# Side-chain replacements in a minibinder against 3-hydroxyisobutyrate dehydrogenase

The target is 3-hydroxyisobutyrate dehydrogenase from Betaproteobacteria, and the sequence shown may be one domain of it.

Target sequence: MKLGLIGTGKMGGAMVERLIQCGHEMIIWNRSLEKTIPLVALGAKTASSPMDVINQVDIMISMLTDASAIDSAYRGEHGVLKANLAGKLIIEMSTVRPSTSIALAEEVKTLGGEIVDCPVGGTVTPARDGKLLGLVGGSDSAVARARPILEQLCRRVEHVGANGSGATLKLTVNLPLLVFWQSFSEALSISSKLDISPERLMDILSDTSGAPNMMKARVPALVSCLKGEPQPPAAFTLDNIRKDLRTMIEEAQSLGWDVPVTQAALAELDKTSAAGLGNSDGTAVPAWFINTYCK

The site comprises a helix, a short loop and the strand that follows. The binder is a helical protein of 82 residues.

Starting design: DDDDEEEAEFVERLLKAAIREARKALQEVKDDDDDDDDKDEKLSKIFERFGALFDQVFKQYAKNPKALEVINKYFDEFMALR

Modelled complex:
């Protein structure tokens, strides 16, 4: 079918590739036009604006960096909310606060459209392979309409509540994973004086209950970082980790809760970013920490 | 008409971005220490990739005469990079 997607960064681009493989005609847009070029070579059509995307399709996916990008792409001069949304469905897959998703849902409904919030678990490779985890908030009818497309992108789709509920659960899912990089760095500092190779250390640690799947999948990158070897482009940067941790802190504070371990981890990761690792992958953090504090 | 002119202006912006990306990719091959056989393979893949892009843009926009003029202009510029 003919589908739209706005936001062709690393994740959005992988989703477009996947949906082309599934036989869909793709109408795409990105703020940086250059990010659409590889996808046009695969047969996608670039639209001039987010409004131009939604005008050409009945279903549009949004995969944007943050709330500021959402505000621009939806509410800007040629944004999504300038279109007639009658009969349209938006699948909002960006990671943002629940309040951002709820506000969008109200605006889209006022214009005659439907929207679900469906942030995902997994990164670029699972996106390309259709193996994401979809966490969906929306009405039963909107979710039922979104589900066939979501099942092509995801190995599992969970409808977890009304609009905003997907955004809420995403923060819960990610909090321990993102704090992990700081806590893991501190754990490695304890063993820094042991005469154990990085390979052996990561092998031992991977065989313990303290090793999440996220860490195990990144063992080669962790070993390479600890050995001082060149790193591939980041899959999920330190600055993206910091942005998501701020979102979690802000959401907890809005509910009246304190998240002190999360706050402490962000404070330490701010120091790492200030040292120049903002564009590095999260797997670079432990090696940097050891080299900075344990020599 | 006005729609055709707007579309042709958009196609021009798209193809300018494509030429910039092609030049960047070619410069990266030039800066690499690879031997001549590896370099030739990388150059061939760059021209194949951006050639596919021009084929897709032609398919999408060739019915617009103003856009077709833009496509031909930038295709000539692309081929001149060789």
């Amino acid at each position: 079918m003919k589908l739209g997607l706005i936001g062709t960064g690393k994740m959005g681009g992988a989703m477009v590739e996947r949906l082309i493989q599934c036989g869909h005609e793709m109408i795409i847009w990105n703020r940086s036009l250059e990010k659409t070029i590889p996808l046009v070579a695969l047969g996608a059509k670039t639209a001039s604006s987010p409004m131009d995307v939604i005008n050409q399709v009945d279903i549009m996916i949004s995969m944007l960096t943050d709330a500021s990008a959402i505000d621009s792409a939806y509410r800007g001069e040629h944004g999504v909310l300038k279109a007639n949304l009658a009969g349209k469905l938006i699948i909002e897959m960006s990671t943002v606060r629940p309040s951002t998703s709820i506000a969008l849902a109200e605006e889209v409904k006022t214009l005659g459209g439907e929207i679900v919030d469906c942030p995902v678990g997994g990164t670029v490779t699972p996106a390309r392979d259709g193996k994401l985890l979809g966490l969906v908030g929306g009405s039963d009818s909107a979710v039922a309409r979104a589900r066939p497309i979501l099942e092509q992108l995801c190995r599992r789709v969970e409808h977890v509540g009304a609009n905003g509920s997907g955004a809420t659960l995403k923060l819960t899912v990610n909090l321990p994973l993102l704090v992990f990089w700081q806590s893991f760095s501190e754990a490695l500092s304890i063993s820094s004086k042991l005469d154990i190779s990085p390979e052996r250390l990561m092998d031992i640690l991977s065989d313990t209950s303290g090793a999440p799947n996220m860490m195990k999948a990144r063992v080669p990158a962790l070993v390479s970082c600890l050995k001082g070897e060149p790193q591939p482009p980041a899959a999920f940067t330190l600055d993206n980790i910091r942005k998501d941790l701020r979102t979690m802190i802000e959401e907890a504070q809005s509910l009246g809760w304190d998240v002190p371990v999360t706050q402490a981890a962000l404070a330490e990761l701010d120091k790492t970013s200030a040292a120049g690792l903002g564009n590095s992958d999260g797997t670079a953090v432990p090696a940097w920490f050891i080299n900075t504090y344990c020599k | 008409d006005d729609d055709d002119e707007e579309e042709a202006e958009f196609v021009e912006r798209l193809l300018k971005a494509a030429i910039r990306e092609a030049r960047k990719a070619l410069q990266e091959v030039k800066d690499d220490d690879d031997d001549d056989d590896d370099k030739d393979e990388k150059l061939s893949k760059i021209f194949e990739r951006f050639g596919a892009l021009f084929d897709q843009v032609f398919k999408q926009y060739a019915k617009n005469p103003k856009a077709l003029e833009v496509i031909n202009k930038y295709f000539d510029e692309f081929m001149a990079l060789r």

On the target, the helix presents Leu33, Glu34, Thr36, Ile37, Val40 and Ala41. Gly43 and Ala44 lead into the strand of Lys45, Thr46 and Ala47, with Ser48 just beyond. None of these binders has been made or tested, so all structures and outcomes are computed predictions. Each candidate makes one replacement in the working design, the best so far, and is compared with it.

## Candidate 1: L14V

Leu14, in the binder's first helix, rests against target Leu33. With L14V, the binder is predicted to hold the target far more loosely. No reliable bound arrangement emerges, so the cause is uncertain, though valine's shorter reach and poorer fit in helices may contribute. Leu14 stays.

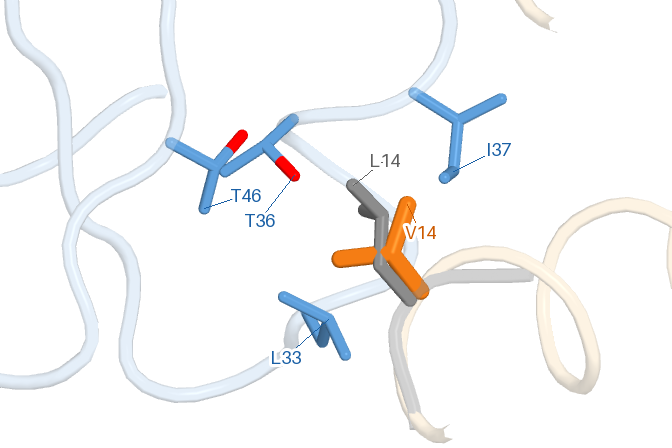
L14V laid onto the earlier pose, with the old side chain gray, the new one orange, and target Leu33, Thr36, Ile37 and Thr46 blue. Only one of the repeated predictions is pictured each time, with dashes for its possible hydrogen bonds; the text follows the consensus of the predictions, so the two can differ.

## Candidate 2: Y61M

Tyr61, in the binder's second helix, lies against target Lys45 and hydrogen-bonds to the backbone of Thr46. With Y61M introduced, predicted affinity falls sharply. The variant cannot be placed on the target with confidence. Methionine lacks both ring and hydroxyl, so an anchor to the strand is probably lost. Tyr61 stays.

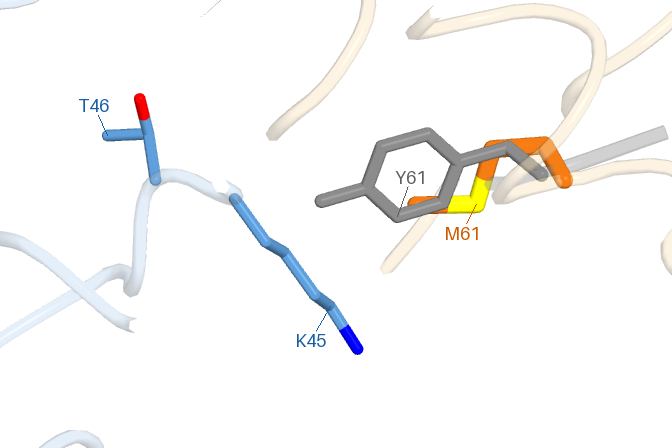
Y61M laid onto the earlier pose, beside target Lys45 and Thr46.

## Candidate 3: F10H

Phe10, in the binder's first helix, touches target Leu33, Thr46, Ala47 and Ser48. The computed verdict on F10H is a gain. Histidine gives up Leu33, keeps the other contacts, and hydrogen-bonds to both the backbone and side chain of Thr46. A ring with polar nitrogens seems to suit this polar stretch. Elsewhere, binder Glu21 meets target Ile37 and brings its charge near Glu34. F10H enters the working design.

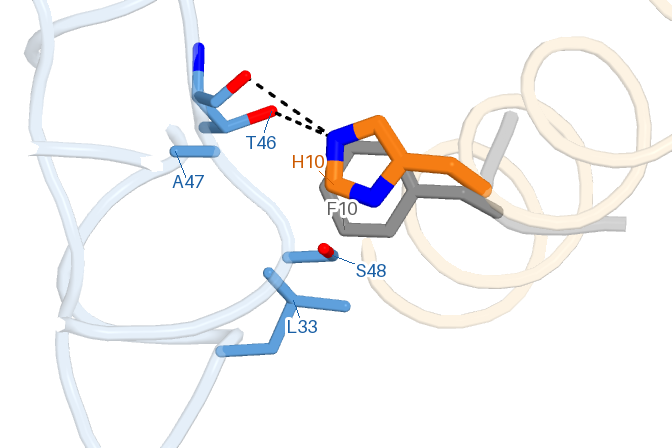
F10H with target Leu33, Thr46, Ala47 and Ser48.

## Candidate 4: E21A

Glu21, in the binder's first helix, contacts target Ile37 and Glu34, although both glutamates are negative. With E21A, the binder is expected to bind more loosely. Alanine only grazes target Ile37 and Ala41, and the binder sits differently. Lost packing may outweigh any relief of repulsion, though the changed pose clouds that reading. Glu21 stays.

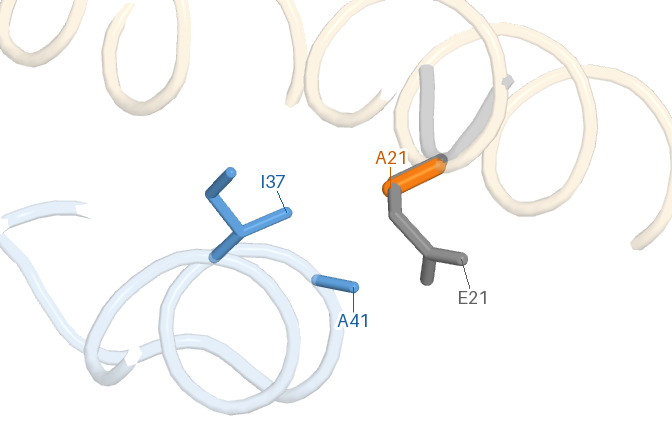
E21A near target Ile37 and Ala41, with the old binder laid onto the new pose.

## Candidate 5: L53A

Leu53, in the binder's second helix, presses against target Ile37, Val40 and Ala41. With L53A introduced, modelled affinity rises. Alanine touches only Ala41, but binder Phe50 now reaches target Ile37, and binder Ala52 meets Ala41. Binder Leu14 moves from target Leu33 to Thr46, while His10 retains only its side-chain hydrogen bond with that threonine. The smaller residue probably lets its neighbours settle against the target helix. L53A joins F10H in the working design.

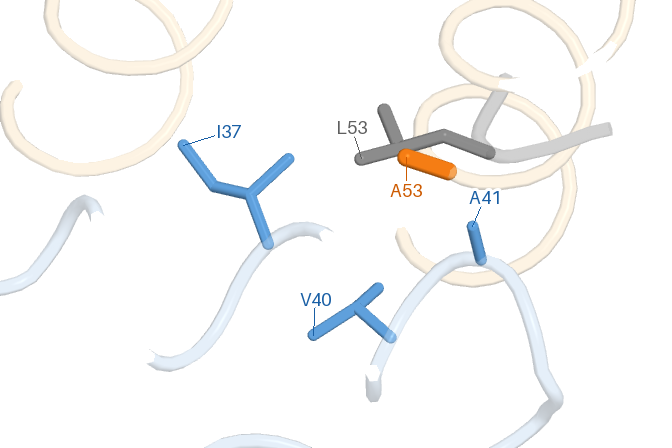
L53A with target Ile37, Val40 and Ala41.

## Candidate 6: L14F

Binder Leu14 now rests on target Thr46. The predicted verdict on L14F is a large loss. The ring lies against target Ile37 and Val40, and binder His10 regains packing on Thr46. However, binder Gln56 loses its hydrogen bond to Gly43 and its contact with Ala44, and Tyr61 loses its bond to the Thr46 side chain. The ring may push the second helix out of position. Leu14 stays.

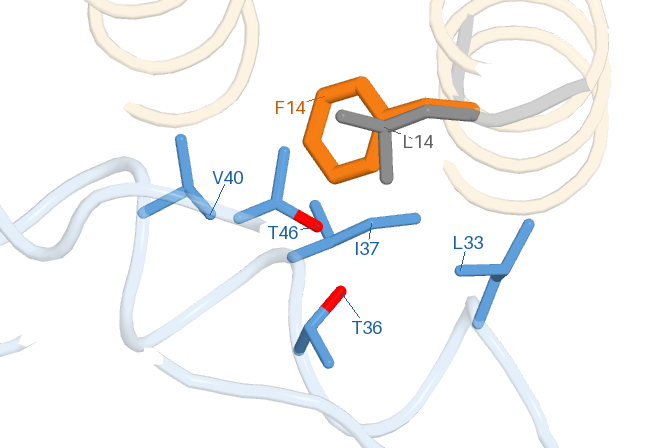
L14F with target Leu33, Thr36, Ile37, Val40 and Thr46.

## Candidate 7: A52W

Ala52, in the binder's second helix, touches target Ala41. With A52W, binding is predicted to be much looser. Tryptophan finds no partner beyond Ala41, and binder Gln56 loses contact with target Ala44. Its bulk may hinder the close approach of the helices. Ala52 stays.

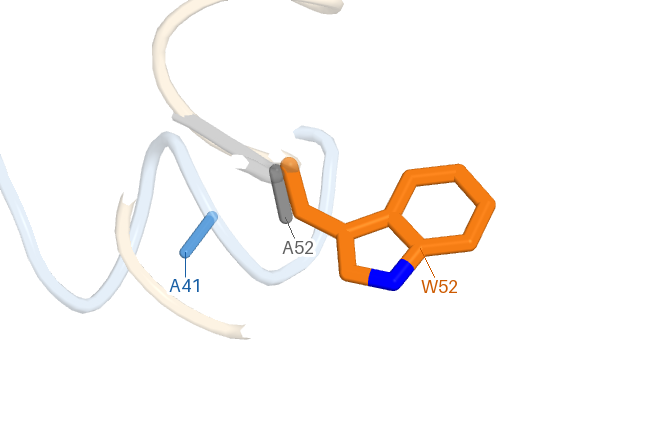
A52W beside target Ala41.

## Candidate 8: A53G

Binder Ala53 also sits against target Ala41. With A53G introduced, computed affinity drops steeply. Glycine merely brushes target Val40 and Ala41, and binder Gln56 again parts from Ala44. Alanine appears to be a good compromise: it is less bulky than leucine, yet offers packing and helix stability that glycine lacks. Ala53 stays.

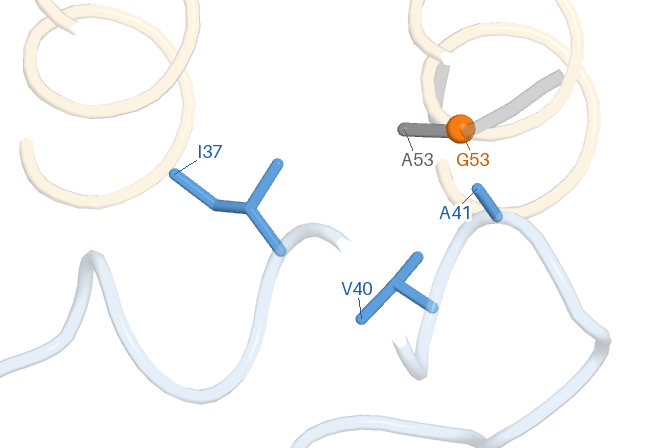
A53G with target Ile37, Val40 and Ala41.

## Candidate 9: N72T

Asn72, in the binder's third helix, makes no lasting contact with the target. The predicted verdict on N72T is roughly neutral. Threonine does not engage the target either, which likely explains the result. The working design keeps Asn72.

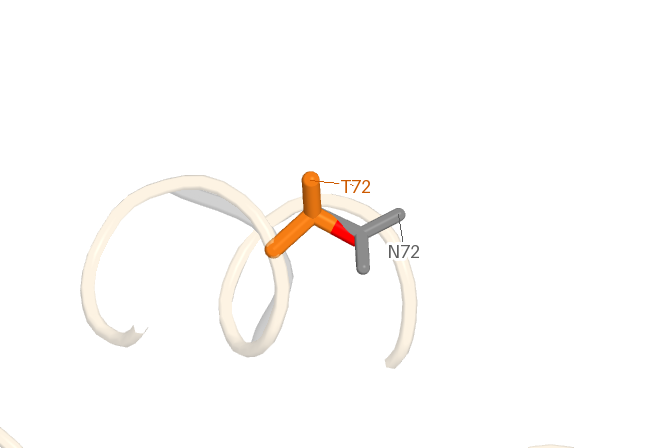
N72T, with no target residue close enough to be drawn.

## Candidate 10: R13E

Arg13, in the binder's first helix, only skims target Leu33. With R13E, the binder is expected to bind much like the working design. Glutamate makes the same marginal contact, so charge here seems to matter little. The replacement is not carried forward.

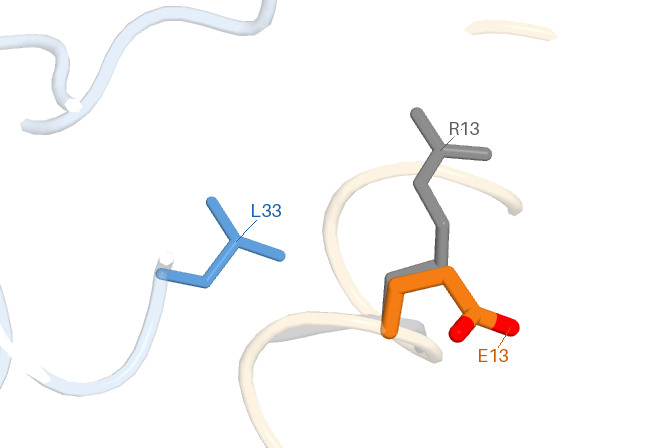
R13E beside target Leu33.

## Candidate 11: H10I

Binder His10 hydrogen-bonds to target Thr46 and lies against Ala47 and Ser48. With H10I introduced, predicted affinity falls heavily. Isoleucine keeps only the Ser48 contact. Binder Leu14 returns from Thr46 to Leu33, and Gln56 loses its Gly43 bond and Ala44 contact, although Gln60 gains a bond to the Ala44 backbone. Lacking both a flat ring and polar side-chain atoms, isoleucine probably cannot hold the strand as histidine does. His10 stays.

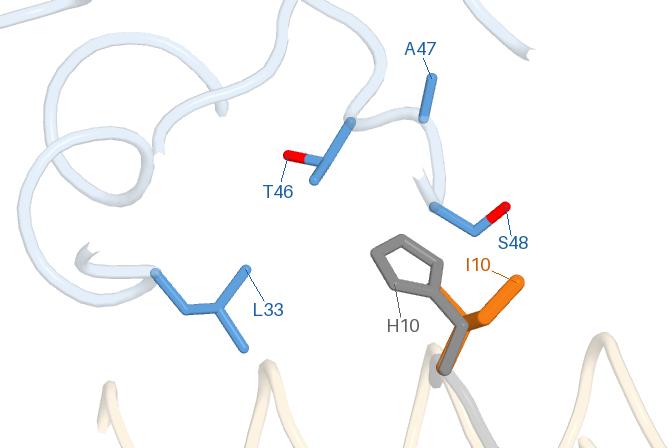
H10I with target Leu33, Thr46, Ala47 and Ser48.

## Candidate 12: F50L

Phe50, in the binder's second helix, leans on target Ile37. The computed verdict on F50L is a large loss. Leucine has no persistent contact with the target. Binder His10 and Leu14 gain some packing, but Gln56 and Gln60 lose their bonds to the backbones of target Gly43 and Thr46, respectively, and Gln56 leaves Ala44. The ring's longer reach may brace the whole helix. Phe50 stays.

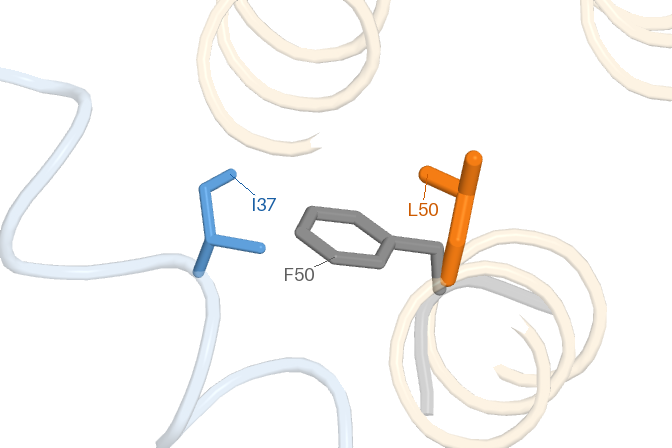
F50L beside target Ile37.

## Candidate 13: L14W

Binder Leu14 contacts target Thr46 in the working design. With L14W, the binder is predicted to bind more loosely. Tryptophan touches target Ile37, Val40 and Thr46 and hydrogen-bonds to Thr36, while binder Glu21 gains Ile37. These added contacts do not explain the loss. It is milder than with phenylalanine, perhaps because the second helix keeps its hydrogen bonds, so size alone is a poor guide here. Leu14 stays.

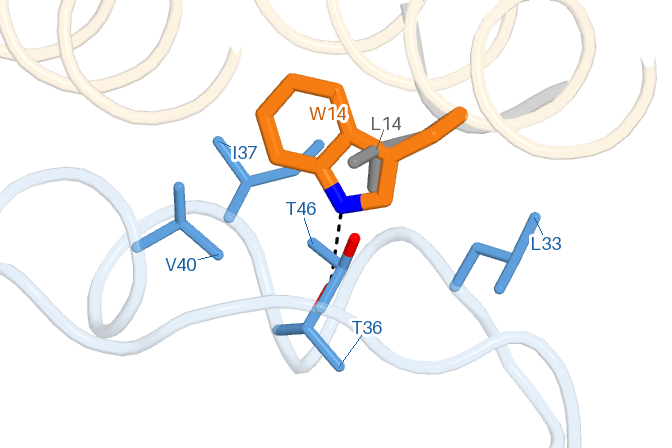
L14W with target Leu33, Thr36, Ile37, Val40 and Thr46.

## Candidate 14: Q56K

Gln56, in the binder's second helix, nestles against target Val40, Gly43 and Ala44 and hydrogen-bonds to the Gly43 backbone. With Q56K introduced, modelled affinity falls sharply. Lysine still touches Val40 and Gly43, but loses Ala44 and bonds to the Ala41 backbone instead. A neutral amide probably fits this loop better than a longer, charged side chain, which is costly to draw out of water. Gln56 stays.

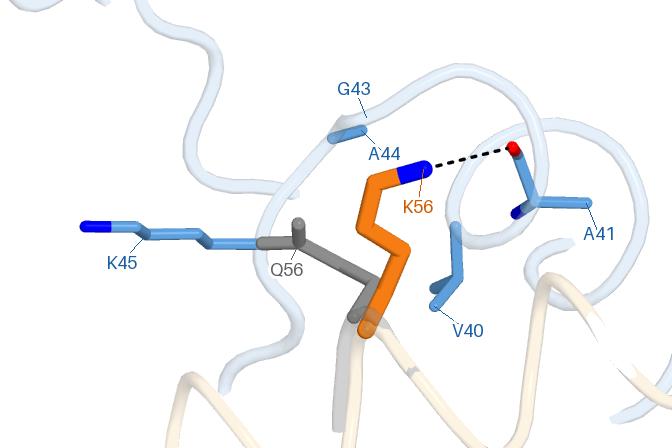
Q56K with target Val40, Ala41, Gly43, Ala44 and Lys45.

## Candidate 15: R49H

Arg49, in the binder's second helix, makes only glancing contact with target Ala41. The predicted verdict on R49H is about neutral. Histidine settles against target Pro38 and Ala41, but this extra packing apparently adds little. The working design keeps Arg49.

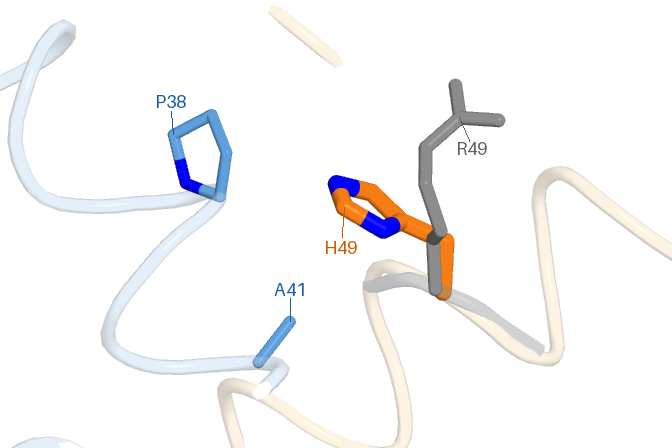
R49H with target Pro38 and Ala41.

## The resulting design

The best design overall is candidate 5, which carries F10H and L53A. It is predicted to bind far better than the starting design, and its interface is modelled with confidence.

Final sequence: DDDDEEEAEHVERLLKAAIREARKALQEVKDDDDDDDDKDEKLSKIFERFGAAFDQVFKQYAKNPKALEVINKYFDEFMALR

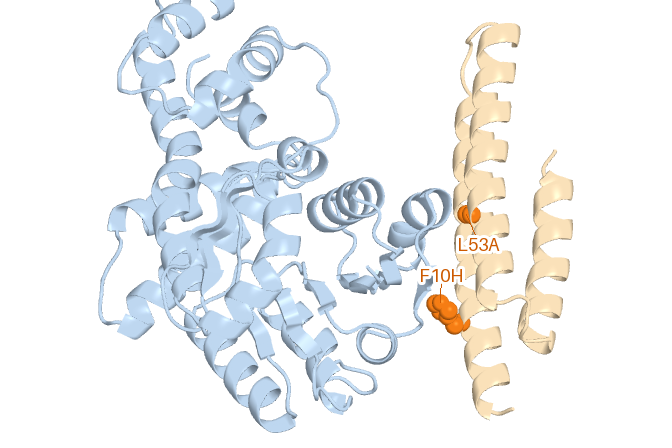
The whole final complex, with the target pale blue, the binder pale orange, and the side chains changed by F10H and L53A as orange spheres.

## What this target wants from a binder

Along the target's loop and strand, the predictions favor hydrogen-bonding side chains. Binder His10, Gln60 and Tyr61 converge on target Thr46, and binder Gln56 bonds to the backbone of Gly43.

Along the target's helix, they favor nonpolar groups of well-matched size: binder Phe50 and Ala18 against Ile37, and binder Ala52 and Ala53 against Ala41. Leucine is the best residue tried at binder position 14, and Glu21 is preferred to alanine despite the nearby target Glu34. The roles of Ala18 and Gln60 rest on contacts alone, since neither is varied.

The predictions argue against tryptophan at binder position 52, leucine or glycine at 53, lysine at 56, and removing the rings at 10, 50 or 61. The replacements tried at 13, 49 and 72 make little difference. Extra contacts are no assurance of better predicted binding, especially when they come at the cost of the hydrogen bonds to target Gly43 and Thr46.